Designing a minibinder for a Draconibacterium aspartyl protease

The binder covers a patch of this Draconibacterium aspartyl protease where largely hydrophobic strands meet an aspartate-bearing loop and one face of a helix. All structures and binding outcomes here are computed predictions, with no experimental measurement behind them.

Target sequence: MRTKIPIDIIELESSNYHLILPTQFEGSETAYWVIDTGASKSVFDKNQAEFIWSEEEGTEELHAANMSEEPLKTSLGIIKPLFFGKLKVGNMKVALMDMDHINELYQKVSDYKICGLLGSDFLLKYNAVIDYKRRVLKLSE

Starting binder, 67 residues: QKFEFDFSVLFELLLLAAKSKYEKNVEEKGSKKMTFEEFSEFISKISGLSEKELKRMYEVFQKEFQQ

Computed backbone of the complex, before any changes:
Amino acid sequence: MRTKIPIDIIELESSNYHLILPTQFEGSETAYWVIDTGASKSVFDKNQAEFIWSEEEGTEELHAANMSEEPLKTSLGIIKPLFFGKLKVGNMKVALMDMDHINELYQKVSDYKICGLLGSDFLLKYNAVIDYKRRVLKLSE
Amino acid sequence: QKFEFDFSVLFELLLLAAKSKYEKNVEEKGSKKMTFEEFSEFISKISGLSEKELKRMYEVFQKEFQQ
């Protein structure tokens, strides 16, 4: 399966460009994600509980490129199935965080509410290609 | 204001959230720097970063936003 998802590029502050893409949870509104190539683990907003199947305490490692190698101690979850274009993704495992303050930042400059960040775990699993010229994220399995 | 090195988007967003909190404090209470304890309390509500990571993030925050 191959799919292309349109990305929108927004600027939060001077020269801070973020890539936003739409997904679709079954029977729900569009849910927006930010691409985070610098993170080892995908993150989901724990306040959007309607999209979370399970939550448990975990020790999954979450590494930013410039953060220490010590893992984050955070709740883990499995989110409900969702569509990245034609690609249905199930059993996606995520670190859960409170994203309210983060969403305040996006809402100053856009109408976006972000449900999560897509880290290297997701991007590597689906063979991601970020095409800035065509403004798409290409995924395959 | 730009970050001087590549961070994850998450790291950048946490710094910007703290910057917004700091700017509100200055507007409401006058010019008072955010202490490490205040910074750590705020960021810990958002994420589970270790004290070592919080100290490193605070150093970046001070350099970029509290000079």
């Amino acid at each position: 399966m191959r799919t292309k998802i349109p990305i929108d590029i927004i600027e939060l502050e001077s020269s801070n460009y973020h890539l936003i893409l739409p997904t679709q949870f079954e029977g729900s509104e569009t849910a927006y994600w930010v691409i985070d190539t610098g993170a080892s683990k995908s993150v989901f907003d724990k306040n959007q509980a309607e999209f979370i199947w399970s939550e448990e305490e975990g020790t999954e490692e979450l590494h930013a490129a410039n953060m220490s190698e010590e893992p984050l101690k955070t709740s883990l979850g499995i989110i409900k199935p969702l569509f990245f274009g034609k690609l249905k993704v199930g059993n996606m495992k995520v670190a859960l965080m409170d994203m309210d303050h983060i969403n305040e930042l996006y809402q100053k400059v856009s109408d976006y509410k972000i449900c999560g960040l897509l880290g290297s775990d997701f991007l590597l699993k689906y063979n991601a290609v970020i095409d800035y010229k065509r403004r798409v994220l290409k995924l395959s399995e | 204001q730009k970050f001087e090195f590549d961070f994850s988007v998450l790291f950048e967003l946490l710094l910007l959230a703290a910057k917004s909190k700091y700017e509100k404090n200055v507007e409401e209470k006058g010019s008072k720097k955010m202490t490490f304890e205040e910074f750590s309390e705020f960021i810990s509500k958002i994420s589970g970063l270790s004290e070592k990571e919080l100290k490193r993030m605070y150093e970046v925050f001070q350099k970029e936003f509290q000079q």

At the start, the backbones of binder V9 and L10 hydrogen-bond to target D36. Further along the binder's first helix, L13 rests against target H18, I102 and Y106. Each variant is made from, and compared with, the best design so far, called the current lead.

What does F7D do in the binder's opening loop? The calculation shows no clear preference, so the starting design stays. Phenylalanine grazes target N66, while aspartate grazes target G38 in a shifted pose. Neither makes a substantial contact.

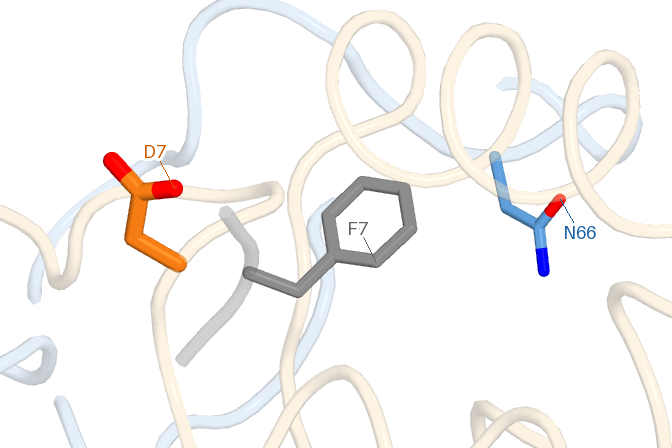
F7D is shown with target N66, with the old side chain gray, the new one orange and the target residue blue. Only one of the repeated predictions is pictured each time, with dashes for its possible hydrogen bonds; some don't hold up in repeat predictions, and the text doesn't count them.

How does I46M fare in the second helix? It is favored by the calculation and becomes the current lead. Methionine keeps isoleucine's contact with target H101 and adds a backbone-to-backbone hydrogen bond with target D98. The unbranched side chain may let the two backbones settle closer together.

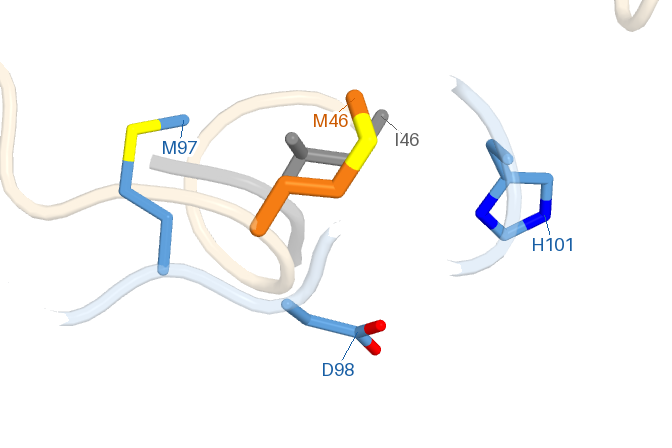
I46M is shown with target M97, D98 and H101.

What happens when E12D shortens an acidic side chain in the first helix? The prediction is essentially unchanged, and the edit is not kept. Glutamate lightly touches target N16 and H18, and aspartate only N16, so there seems little to lose.

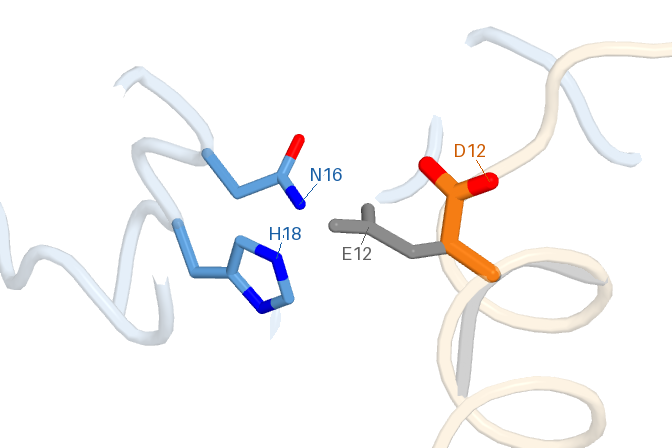
E12D appears beside target N16 and H18.

What comes of L10P+L13V+E53Y? The calculation strongly disfavors it. In the current lead, binder L10 bonds to target D36 and lies against M97, binder L13 meets target H18, I102 and Y106, and binder E53 skims target L72. The variant cannot be placed reliably, so its contacts are unknown. Proline lacks the backbone NH needed to donate a bond to D36, a plausible cause, though no edit is isolated.

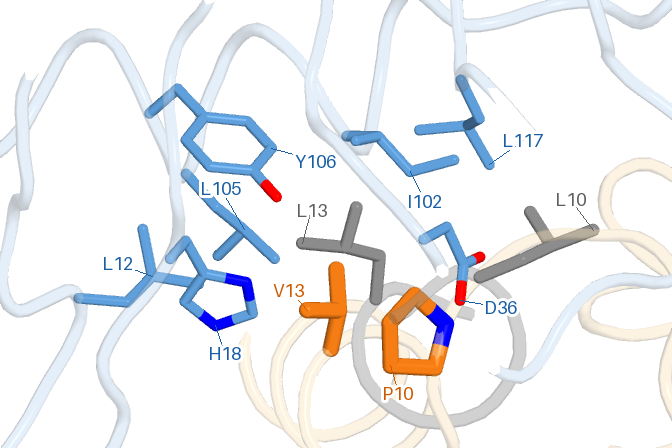
L10P and L13V are shown with target residues including H18, D36, I102 and Y106.

Does E12Q change the prediction? Hardly at all, and the current lead stands. Glutamine turns glutamate's light contacts into hydrogen bonds with target N16 and H18, and leans against N16. Such bonds may do little more than replace bonds to water.

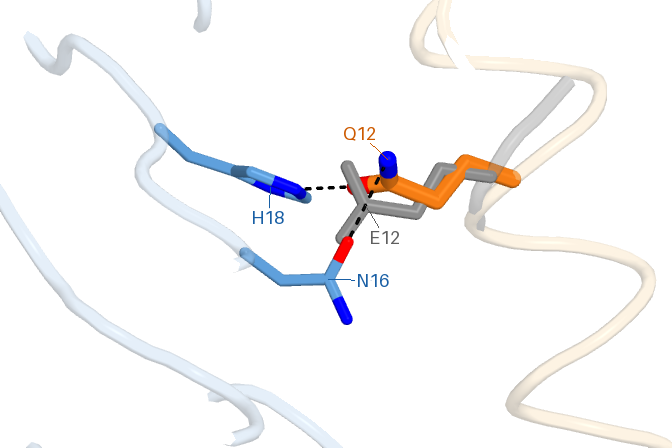
E12Q is drawn with target N16 and H18.

How does F5G+V9P+E12Q compare? It is heavily disfavored by the calculation. Binder position 5 has no lasting contact either way, and Q12 repeats the bonds that were neutral alone. Proline at position 9 still lies against target H18 and D36 and trades L117 for V34, but loses valine's backbone bond to D36. That loss is the likeliest explanation, although F5G could contribute.

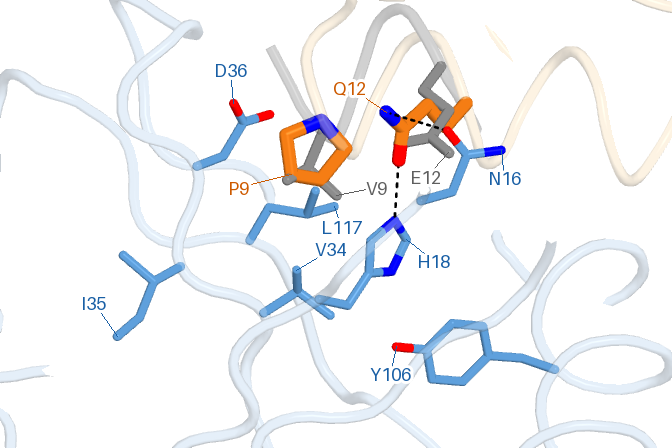
V9P and E12Q appear with target residues including N16, H18, V34 and D36.

What is the effect of a larger side chain in L13F? The calculation disfavors it by a wide margin. Phenylalanine keeps leucine's contacts with target H18, I102 and Y106 and also reaches L117. The binder shifts, gaining some packing elsewhere but losing the salt bridge from its K19 to target E13. The ring may fit only by displacing the helix.

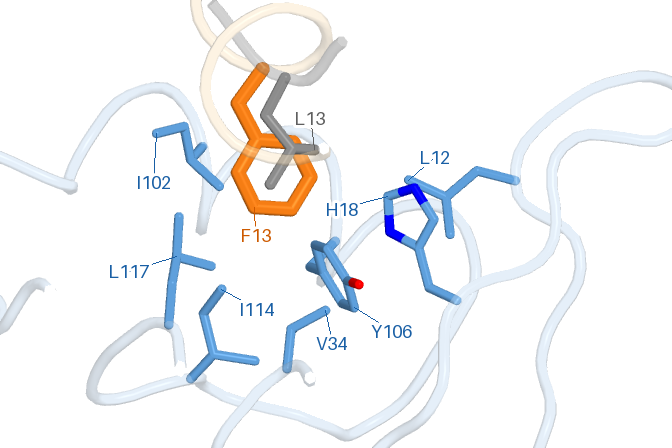
L13F is shown among target residues including H18, I102, Y106 and L117.

What does F7D do now that I46M is present? This time it is favored, and the current lead becomes F7D+I46M. Phenylalanine has no stable target contact here, and aspartate only brushes target G38. These contacts do not explain the gain, but the same edit can evidently fare differently in another background.

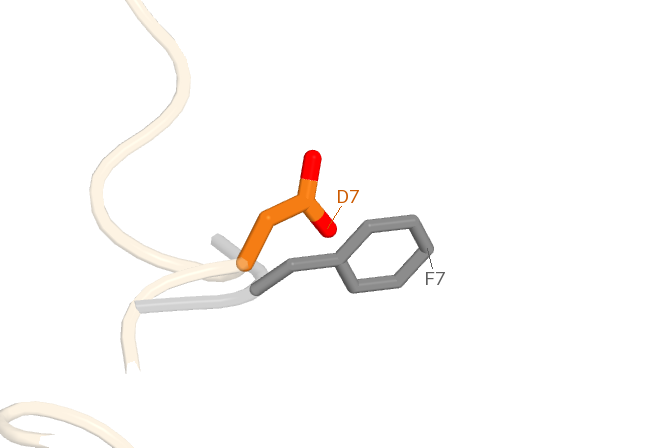
F7D is shown with no target residue near enough to draw.

Where does D7S+E12K+A17T land? It comes out about level with the current lead and is set aside. Serine gives up the slight touch on target G38. Binder E12 now hydrogen-bonds to target N16 and H18, whereas lysine merely grazes N16. Threonine sits against target H101, I102 and L105, a surface alanine scarcely reaches. Gains and losses may cancel.

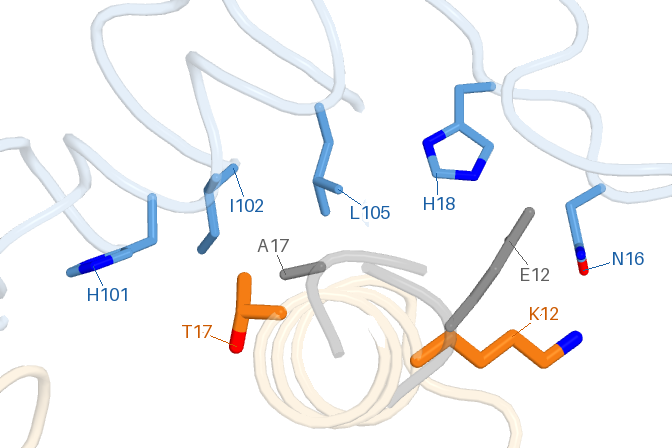
E12K and A17T appear with target N16, H18, H101, I102 and L105.

Does G48N matter in the loop after the second helix? The calculation is largely indifferent, so glycine stays. Both residues skim target K73 and T74, and asparagine also skims S75. Binder F3 gains a contact with target S120, without evident benefit.

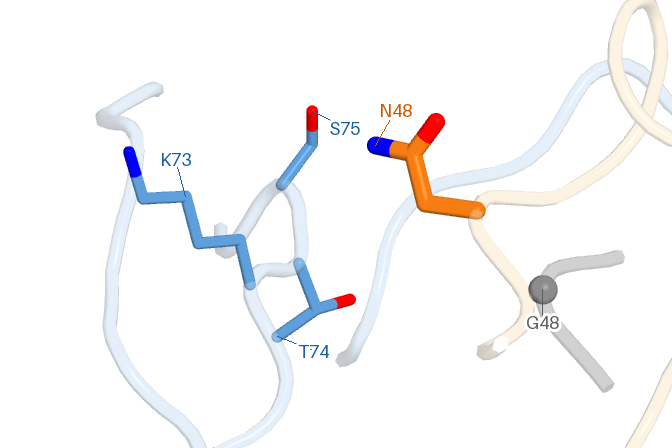
G48N is drawn beside target K73, T74 and S75.

How does F42M affect the design? It is strongly disfavored by the calculation. Phenylalanine rests against target H101, while methionine finds no lasting partner and the pose moves. The flat ring probably braces the second helix against the histidine in a way a flexible chain cannot.

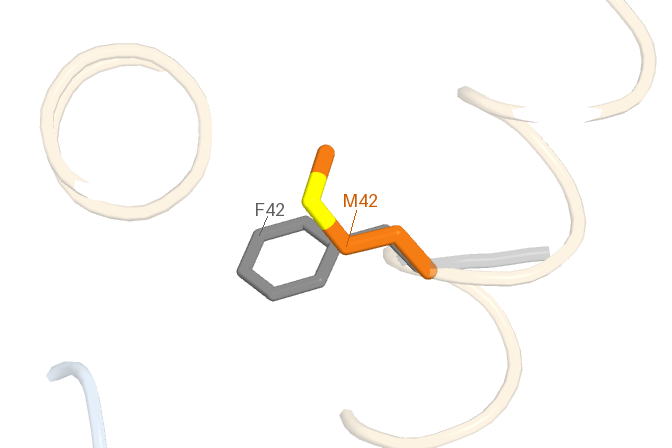
F42M is shown with the old binder laid onto the new pose and no target residue near enough to draw.

What follows from making a first-helix position polar with V9N? The calculation disfavors it. Asparagine preserves the packing against target H18 and D36 and the backbone bond to D36, and adds a bond to the backbone of target I35. Stripping water from an amide in this largely hydrophobic spot may cost more than that bond returns.

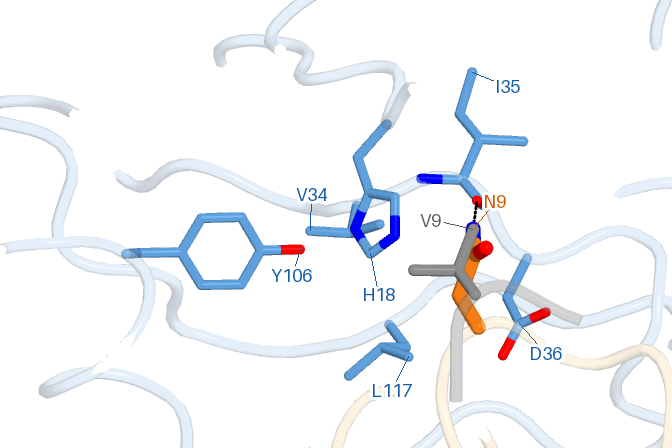
V9N appears with target residues including H18, V34, I35 and D36.

How does L13M+L16R+K45F fare? This combination is disfavored. Methionine at position 13 adds target L12 and L105 but drops L117. Arginine at 16 gives up leucine's contact with target L105 and forms a salt bridge with target E13, while binder K19 loses its own. Position 45 stays marginal, and binder E12 no longer presses against target N16. The new bridge may simply replace the old one, and no single edit can be blamed.

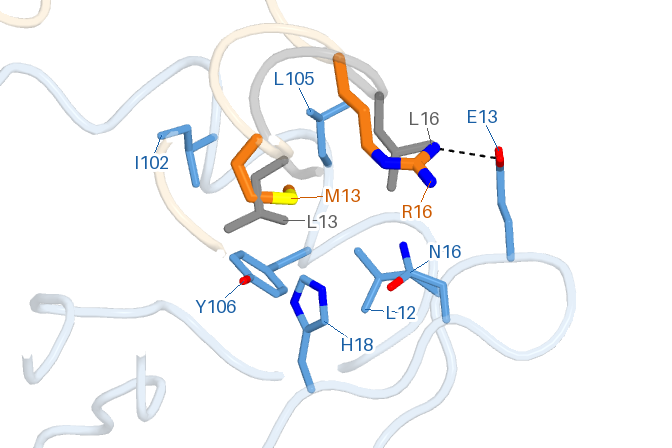
L13M and L16R are shown with target residues including L12, E13, H18 and L105.

What does the calculation make of S20D+F42Q+G48W? It disfavors the variant. Where serine made only light contact, aspartate bonds to target H101 and pairs with K108, but also sits near the like charge of target E104. Tryptophan meets target T74 more fully than glycine did. Glutamine loses phenylalanine's contact with target H101, binder M46 also leaves H101, and binder L16 leaves target L105. The lost packing and charge repulsion may outweigh the additions.

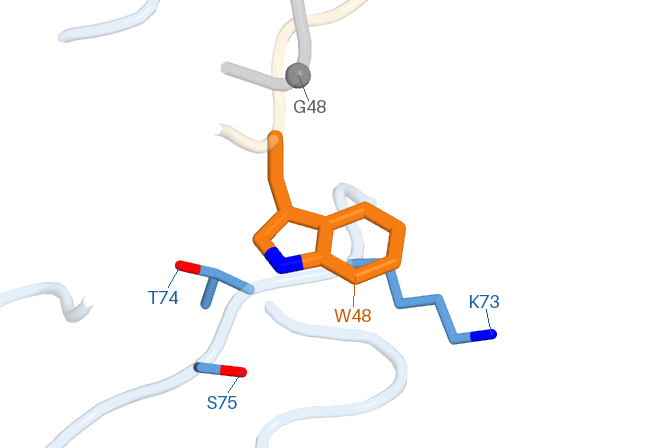
G48W is shown with target K73, T74 and S75.

What happens with A17W, opposite the target helix? It is sharply disfavored by the calculation. Alanine only just reaches target H101 and L105, while tryptophan lies against H101 and hydrogen-bonds to it. The contacts alone do not explain the drop, though the ring may be too bulky for this space.

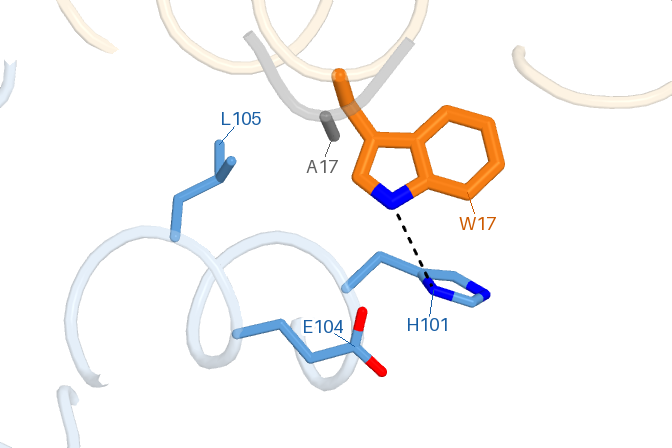
A17W appears beside target H101, E104 and L105.

Where does F5G+A17V+L49F land? The calculation favors it, and all three edits join the current lead. In a shifted pose, valine replaces alanine's faint contacts with packing against target H101, I102 and L105. Binder position 5 still has no steady partner, and F49 brushes target L72 and K73 where leucine had no lasting contact. Valine filling a small hydrophobic gap is a reasonable explanation, but it is not tested alone.

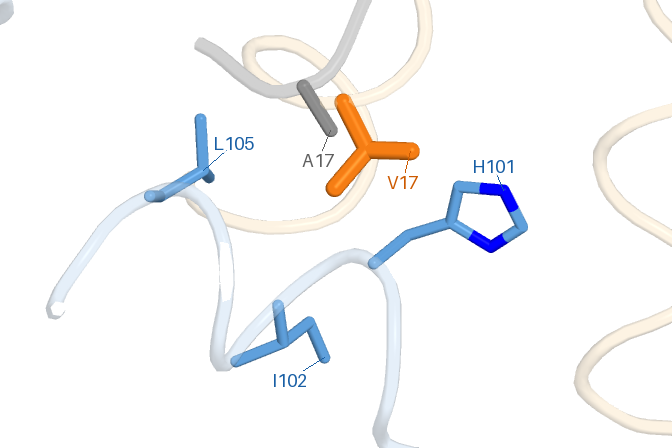
A17V is drawn with target H101, I102 and L105.

What comes of K2A+L13F+S50N? It is heavily disfavored. Alanine at position 2 picks up faint contacts with target A39, S40 and K41, and position 50 still grazes target L72. Phenylalanine adds target I114 to leucine's contacts, but the pose moves, binder L16 and V17 both lose target L105, and binder E12 loses its packing against target N16. The resemblance to L13F alone suggests that the ring is again responsible.

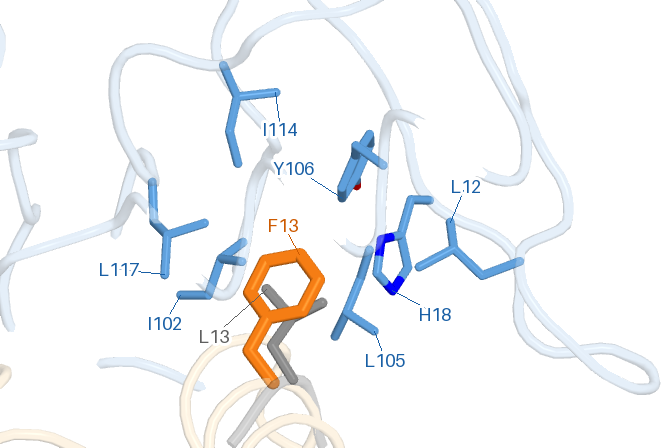
L13F appears among target residues including H18, I102, Y106, I114 and L117.

How does L10N fare near the start of the first helix? The calculation strongly disfavors it. Leucine lies against target M97 and L117 while its backbone bonds to target D36. Asparagine also bonds to D36 but loses both hydrophobic contacts. The binder shifts, its V9 loses the backbone bond to D36, and its S8 comes off target G38. Leucine's packing probably holds this end of the helix in place.

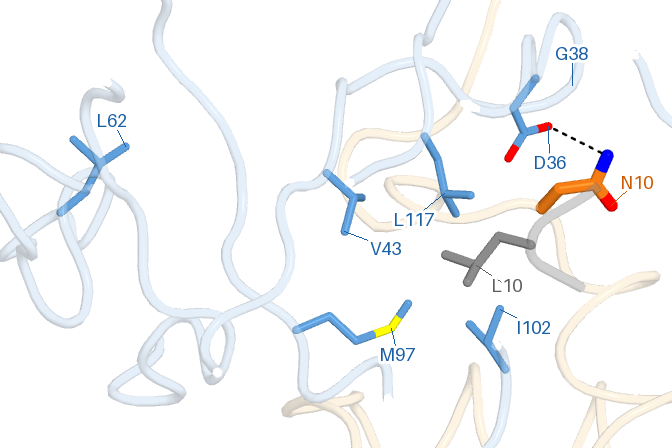
L10N is shown with target residues including D36, G38, M97 and L117.

The best design overall carries F5G+F7D+A17V+I46M+L49F. It is strongly favored over the start, and its interface is predicted with confidence.

Final binder sequence: QKFEGDDSVLFELLLLVAKSKYEKNVEEKGSKKMTFEEFSEFISKMSGFSEKELKRMYEVFQKEFQQ

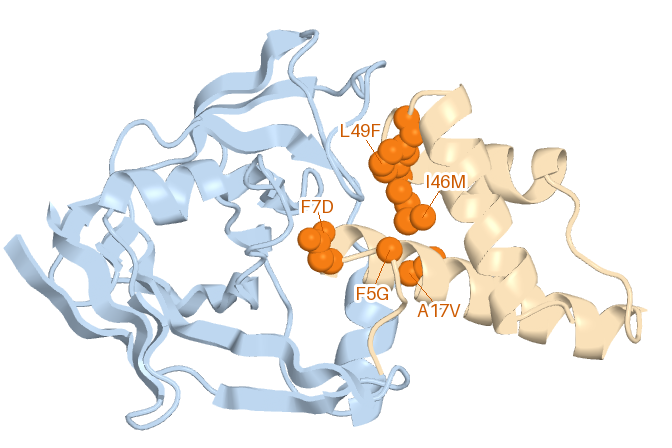
The final complex is shown with the target pale blue, the binder pale orange and the side chains that differ from the start as orange spheres.

Against this target, the predictions favor a helix whose first turn offers backbone NH groups to target D36, with valine and leucine at binder positions 9 and 10. They favor leucine at 13 against target H18, I102, Y106 and L117. Along the target helix, the preferred design places L16 on target L105 and a compact hydrophobic valine at 17 against target H101, I102 and L105. In the binder's second helix, the predictions favor phenylalanine at 42 against target H101 and methionine at 46, whose backbone bonds to target D98.

The preferred design also keeps the salt bridge from binder K19 to target E13. Binder position 12 tolerates several polar side chains, and aspartate at 7 is favored only after I46M. The predictions argue against asparagine at 9 or 10, probably proline there too, large rings at 13 or 17, and removing the ring at 42. Extra contacts seem to count for little when they disturb this core fit.